The target is pyridoxal-5'-phosphate-dependent protein subunit beta from Enterobacterales, or possibly one domain of it. The site combines a beta strand with neighboring helices and loops, and the binder is a 63-residue minibinder.

Target sequence: MINEMMKVPDGATVAAMLRLEQILGRRPGASTGTNFWGMLQVAKRLRAQGQSAALVTLLCDSGERYPDTYYNPQWVAEQIGDIQAWQRELQ

Starting binder: MEARFPDGGVARFEPDDPGKPPDFLAARVRPDRPAELYVFDYDADEPAVYEILPNGSLRRLAN

Here is the predicted structure of the unmutated complex.
Amino acid sequence: MINEMMKVPDGATVAAMLRLEQILGRRPGASTGTNFWGMLQVAKRLRAQGQSAALVTLLCDSGERYPDTYYNPQWVAEQIGDIQAWQRELQ
Amino acid sequence: MEARFPDGGVARFEPDDPGKPPDFLAARVRPDRPAELYVFDYDADEPAVYEILPNGSLRRLAN
Repeated sequence: MINEMMKVPDGATVAAMLRLEQILGRRPGASTGTNFWGMLQVAKRLRAQGQSAALVTLLCDSGERYPDTYYNPQWVAEQIGDIQAWQRELQ
Repeated sequence: MEARFPDGGVARFEPDDPGKPPDFLAARVRPDRPAELYVFDYDADEPAVYEILPNGSLRRLAN
């Protein structure tokens, strides 16, 4: 997968970060959110293509740099917009 | 480094800090069954496992 570039919308990144916070009990960084979203999309595509795979995303970055941006719902609404569609996809 | 899945599958990856085992997520894809997300916490005995549903939703599996 990972040998092709994947463009991930900022709203998908935020939705992924928020879902991972629920799963992990701690806030991941934006790079982790982007990579998580991407991993899930690739996994769905490969499965639909009848392929087997094992995909990995490291949890090495931290959300501490984002409390006023990606983890601020008002900032997200103003700068990114409505992310509910992506959040519903990750439920 | 490698992650070993219960079905015998293996994923290899390069950690950011080779002296410290990382926490990581892994997706295991097999065409004849639902995809699974594994949450590998270095300190946990067993990973938490979620089913990745066709719509992208995650359902926690037992353990």

Every structure and outcome here is computed, and none has been tested experimentally.

The binder's third strand pairs with the target's strand, with backbone hydrogen bonds running from binder D23, L25, A27 and V29 to target L59, T57, L55 and A53. Each design is made from, and compared with, the current lead, which is at first the starting binder.

Does the binder attach better after A26L, that is, A26->L? Binder A26, in the third strand, only grazes target L55 and V56.

Prediction: No, about as before. Leucine rests against target A54 and V56, but binder F5 and A11 lose target A54, and binder R28 loses its hydrogen bond to target A53. Gains and losses may cancel, and the mutation is not kept.

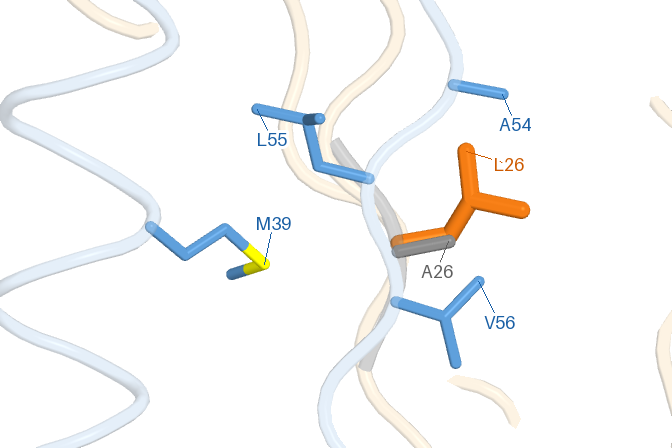
A26->L near target A54, L55 and V56, with the old side chain gray, the new one orange and target residues blue. The close-ups each come from a single predicted structure, whose polar contacts are dashed; a bond that most other predictions lack is treated as absent in the text.

Is E14->Y + R33->D positive, negative or null for affinity? Both sit in binder loops, where E14 brushes target L58 and the backbone of R33 hydrogen-bonds to target R47.

Prediction: Null, most likely, so the lead stays. Tyrosine finds no steady contact, and aspartate keeps the bond to target R47. The charge reversal is probably tolerated because that bond uses the binder's backbone.

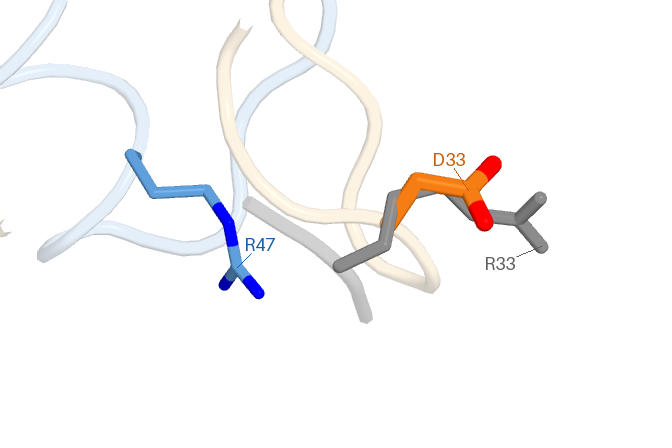
R33->D beside target R47.

Does F5->M + L25->M leave affinity intact? Binder F5, in the first strand, touches target A54, while binder L25 nestles among target L20, F36, M39 and L59.

Prediction: No, affinity drops. The methionines keep most of these contacts, but position 25 loses target M39 and binder A11 loses target A54. Flexible methionine may fill the hydrophobic pocket less snugly than leucine, though either mutation could be responsible.

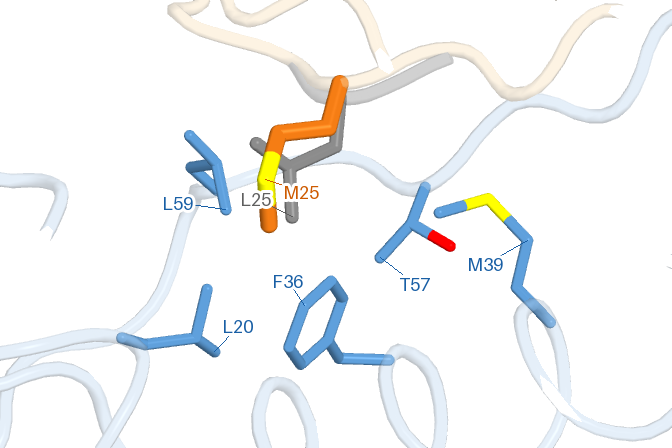
L25->M among target L20, F36, M39 and L59.

Does the binder attach better with F13->L + A27->G? Binder F13, in the second strand, lies against target V56 and L58, and binder A27 against target M39 and L55.

Prediction: No, it attaches less well. Leucine reaches the same partners as the ring. Glycine keeps the backbone bond but loses alanine's side-chain contacts, so the missing methyl group and a floppier strand are plausible causes.

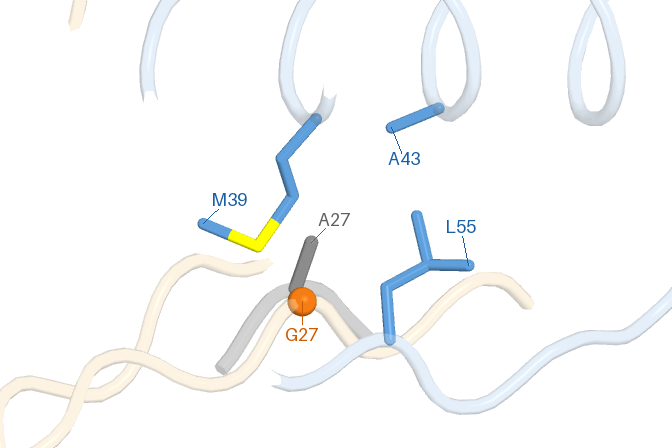
A27->G near target M39, A43 and L55.

How does F5->L + R28->N rate for affinity? Binder F5 touches target A54, and binder R28, in the third strand, hydrogen-bonds to the backbone of target A53.

Prediction: Negative, most likely. Both new side chains only skim those partners. Earlier designs lose the same interactions at no evident cost, so the contacts do not explain this result.

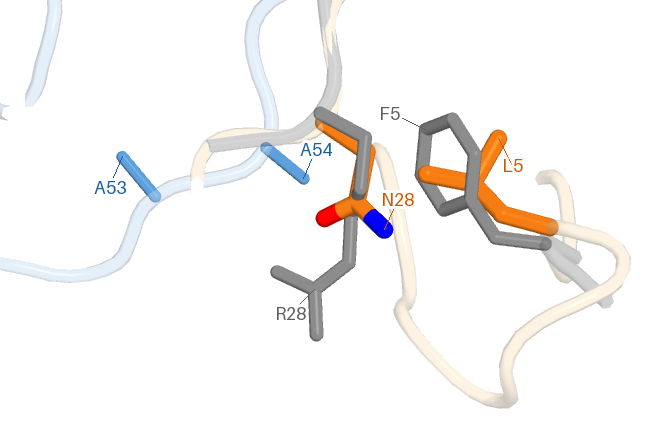
F5->L + R28->N near target A53 and A54.

Is affinity unchanged by D41->E? Binder D41 sits in a loop and has no steady contact with the target.

Prediction: No, affinity actually increases, and this becomes the current lead. Glutamate forms a salt bridge with target R26, which also pairs with binder D23. The charge is the same as before, so the extra methylene group probably supplies the reach that aspartate lacks.

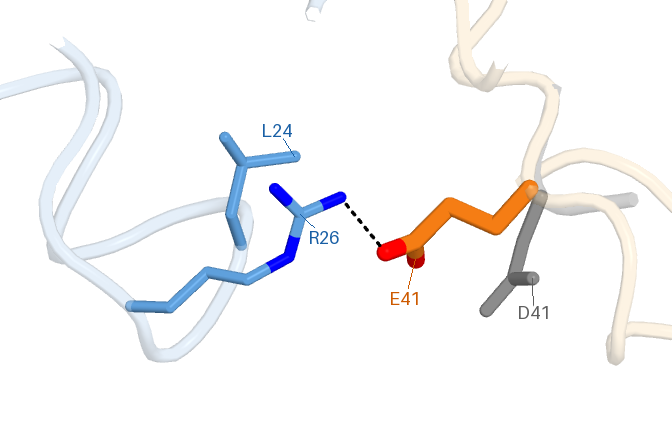
D41->E near target L24 and R26.

Does R28->Q + V29->G make the binder attach better? In the current lead, binder R28 only grazes target A53, while binder V29 fits among target A43, L46, R47 and A53.

Prediction: No, it attaches far less well. Glutamine stays at the fringe. Glycine holds the backbone bond to target A53 but gives up all of valine's packing, and binder R33 loses its bond to target R47. The emptied pocket is the likelier cause.

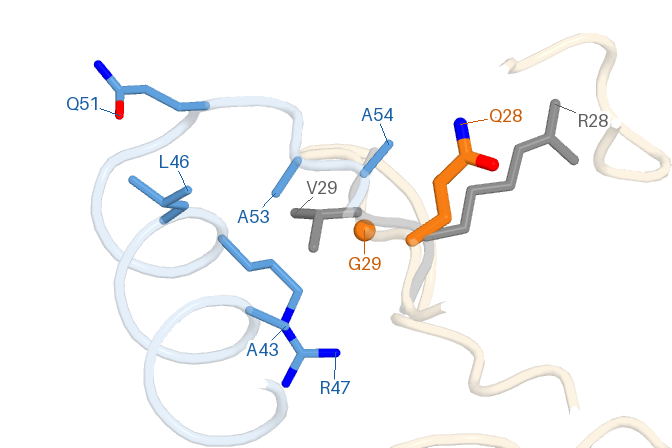
R28->Q + V29->G near target A43, L46, R47 and A53.

Is F24->M + A26->V positive, negative or null for affinity? In the binder's third strand, F24 covers target V56 and L58, and A26 brushes target L55 and V56.

Prediction: Positive, most likely, and both mutations join the current lead. Both new side chains contact target V56. Binder F13 shifts from target L58 toward A54 and L55, and binder M1 picks up target L58. This hydrophobic face may fit better once rearranged, and valine suits a strand, but neither mutation can be credited alone.

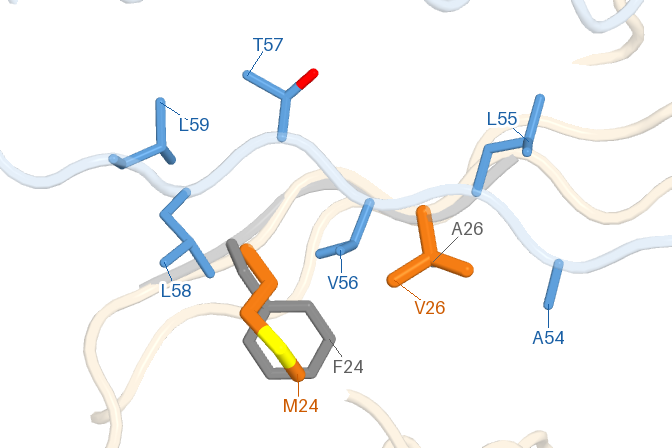
F24->M + A26->V along target A54 to L59.

Does M24->W + P34->E leave affinity intact? Binder M24 rests on target V56, and P34, in a binder loop, lightly touches target R47.

Prediction: No, affinity drops. Tryptophan reaches target V56 and L58, but binder M1 loses target L58 and binder F13 loses target L55. Glutamate stays only loosely near target R47. The bulky ring may crowd its neighbors, or the loop may miss proline's stiffness.

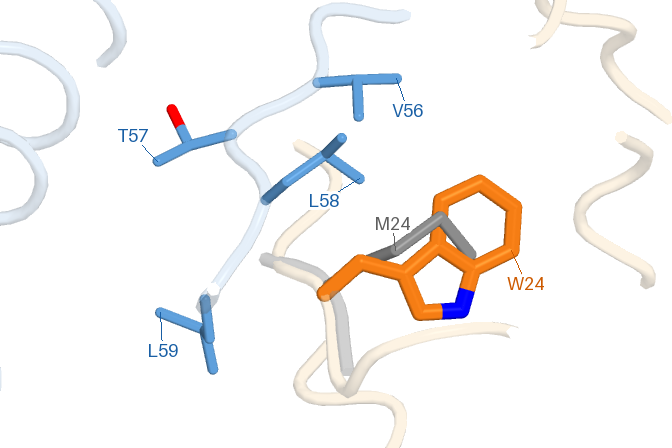
M24->W along target V56 to L59.

Does the binder attach better after L25->K + R28->K? Binder L25 is tucked against target L20, F36, T57 and L59, whereas binder R28 hardly reaches target A53.

Prediction: No, it attaches far less well. The binder cannot be placed reliably, so there are no new contacts to read. Arginine to lysine is a mild change, which points to the cost of burying a charge at position 25.

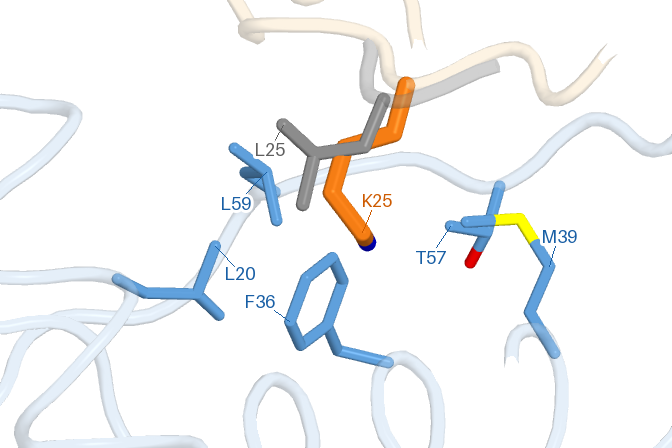
L25->K with target L20, F36, T57 and L59.

How does L25->R + S57->G rate for affinity? Binder L25 fills that same hydrophobic pocket. Binder S57, in the sixth strand, shares a backbone hydrogen bond with target E89 and touches target Q91.

Prediction: Strongly negative, most likely. Again no trustworthy binding arrangement emerges. Glycine may loosen its strand, but the feature shared with the previous design is a positive charge facing a pocket that seems unable to accommodate it.

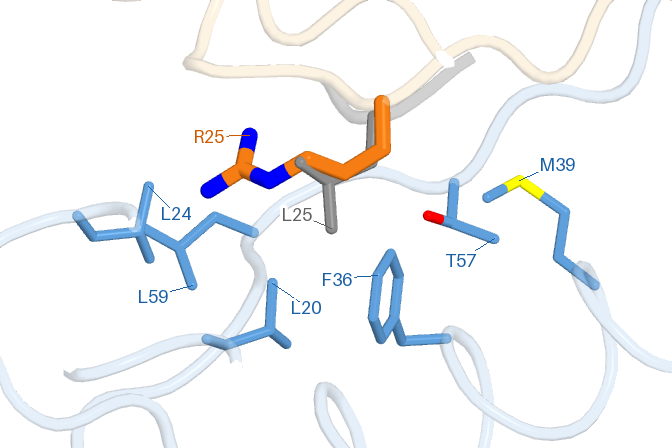
L25->R with target L20, L24, F36 and L59.

Does affinity hold steady with M1->L + V29->H? Binder M1, in the first strand, leans on target L58, and binder V29 sits among target A43, L46, R47 and A53.

Prediction: No, affinity drops sharply. Leucine scarcely reaches target L58. Histidine touches target R47 and Q51 and hydrogen-bonds to the latter's backbone, but loses the packing against target A43, L46 and A53. It is probably too large and polar for valine's pocket.

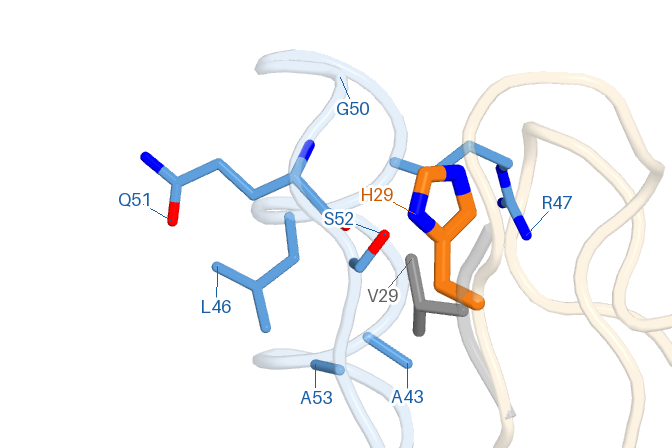
V29->H near target A43, L46, R47 and Q51.

Does the binder attach better with A27->E + A35->I? Binder A27 touches target M39 and pairs with the backbone of target L55, while A35, in a binder loop, grazes target R47.

Prediction: No, it attaches far less well, and its position on the target becomes uncertain. A carboxylate probably fits poorly in the small, greasy space that alanine occupies, although isoleucine's bulk could contribute.

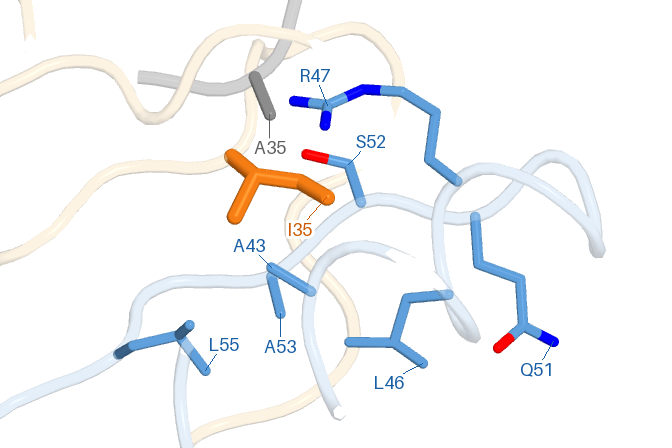
A35->I with target A43, L46 and R47.

Is M24->I + V29->A positive, negative or null for affinity? Binder M24 contacts target V56, and binder V29 contacts target A43, L46, R47 and A53.

Prediction: Negative, most likely. Isoleucine adds target L58 as binder M1 loses it. Alanine still touches target A43 and R47 but no longer packs against L46 or A53. A partly filled pocket would fit a milder loss than with glycine, though the accompanying mutations differ.

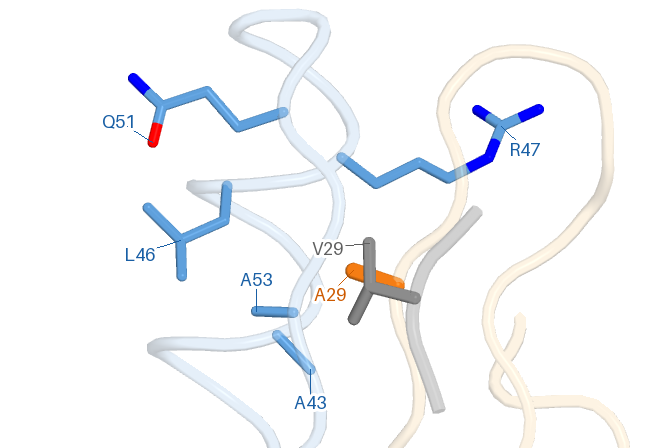
V29->A near target A43, L46, R47 and A53.

Does E41->A leave affinity intact? Binder E41 reaches from its loop to form a salt bridge with target R26.

Prediction: No, affinity drops. Alanine makes no steady target contact. Since this mutation comes alone, and aspartate also does worse than glutamate here, the salt bridge very likely matters.

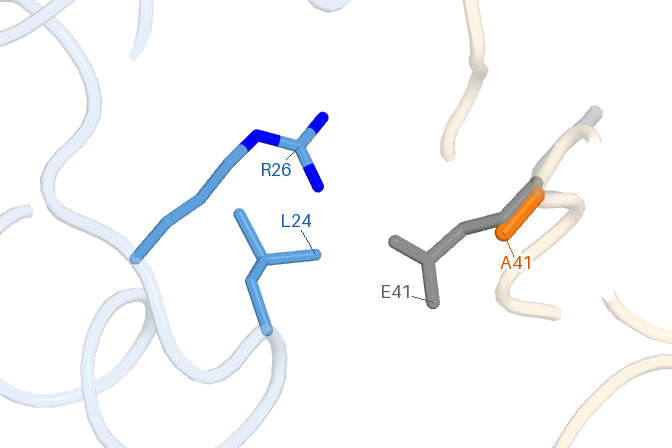
E41->A near target L24 and R26.

Does A27->G + P54->M make the binder attach better? Binder A27 sits against target M39, and P54, in a binder loop, skims target K44.

Prediction: No, it attaches less well. Methionine gains contact with target R47, but glycine loses target M39, and binder V29 no longer packs against target A53. Both designs with glycine at position 27 fall behind, suggesting that alanine's methyl group is useful.

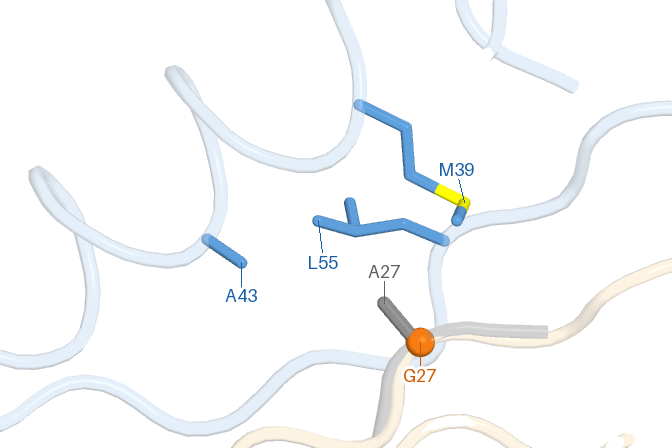
A27->G beside target M39, A43 and L55.

How does P15->V + N55->S rate for affinity? Both lie in binder loops, P15 without steady target contact and N55 just brushing target K44 and E89.

Prediction: Positive, most likely, and this is now the current lead. Valine settles against target L58. Serine remains peripheral, but nearby binder S57 gains a hydrogen bond to the backbone of target E89. The wider hydrophobic patch, the new bond or both could account for the gain.

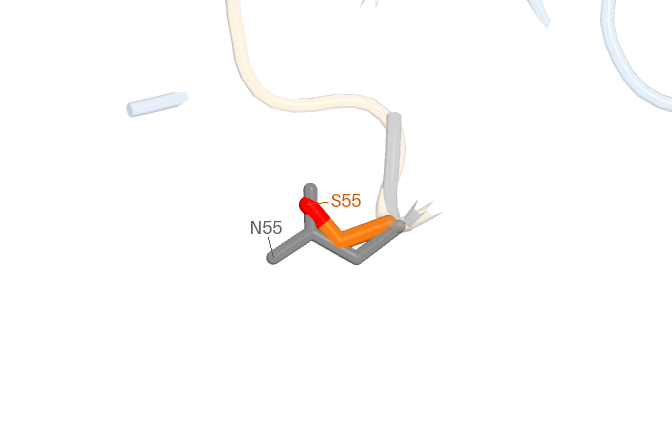
N55->S, with no target residue close enough to be drawn.

Is affinity unchanged by F13->R + L53->D? Binder F13 lies across target A54, L55 and V56, and binder L53, in the fifth strand, grazes target K44.

Prediction: No, affinity drops sharply. Arginine hydrogen-bonds to the backbone of target V56 and touches V56 and L58, but leaves target A54 and L55. Aspartate has no steady contact. A charge on the hydrophobic face probably costs more than the bond returns, and aspartate may also weaken its own strand.

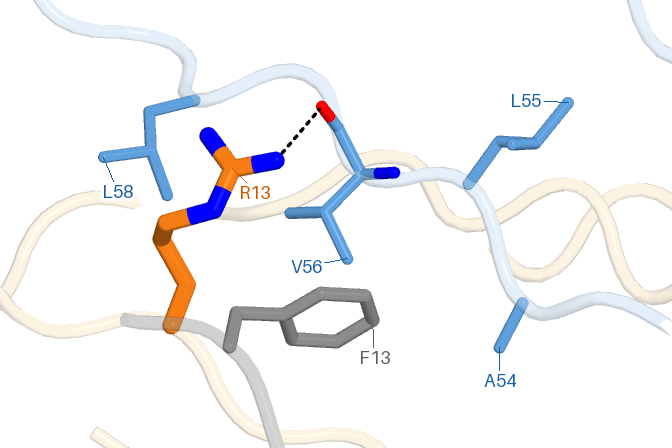
F13->R near target A54, L55, V56 and L58.

Does the binder attach better after A27->K + R33->Q? Binder A27 contacts target M39 and L55, and the backbone of binder R33 bonds to target R47.

Prediction: No, it attaches far less well. Glutamine preserves that bond. Lysine extends to target M39, L40 and A43, while binder M1 and F13 lose contacts along the target strand. A long, charged side chain in this tight space probably disturbs the fit.

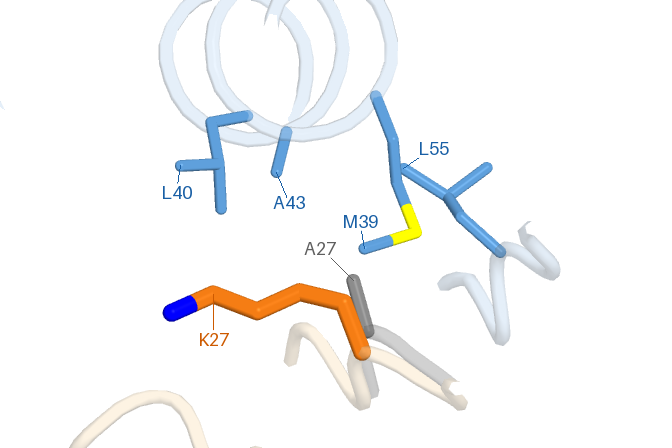
A27->K among target M39, L40, A43 and L55.

The best design overall carries P15->V + F24->M + A26->V + D41->E + N55->S. It is predicted to bind far better than the starting binder, with a confidently modelled interface.

Final binder: MEARFPDGGVARFEVDDPGKPPDMLVARVRPDRPAELYVFEYDADEPAVYEILPSGSLRRLAN

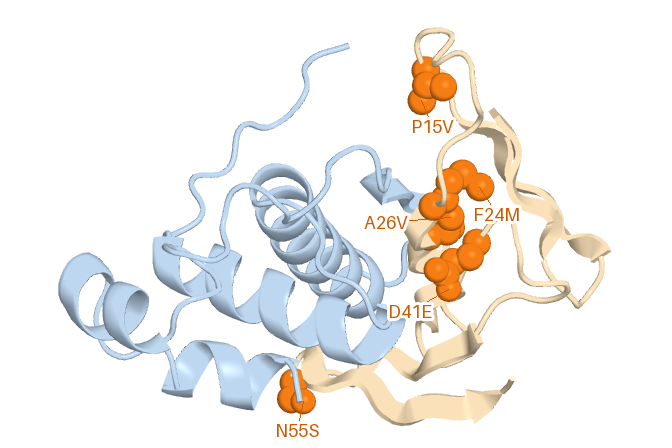
The whole final complex, with the target pale blue, the binder pale orange and side chains that differ from the start as orange spheres.

The predictions favor a binder that pairs its backbone with the target's strand through positions 23, 25, 27 and 29, and fills the adjoining pockets with nonpolar side chains of matching size. That means leucine at 25 against target L20, F36 and L59, alanine at 27 against target M39 and L55, and valine at 29 among target A43, L46, R47 and A53.

On the strand's other face, they favor a hydrophobic cover over target A54, V56 and L58, built from binder M1, F13, V15 and M24 with V26 alongside, although paired mutations leave the individual contributions uncertain. At the edges, binder D23 and the longer E41 offer negative charges to target R26, and binder S57 hydrogen-bonds to target E89.

The designs that fare worse suggest what to avoid in the binder: charges at 13, 25 or 27, glycine in the pairing strand, a smaller or a bulky polar residue at 29, tryptophan at 24, and a side chain at 41 that cannot make the salt bridge.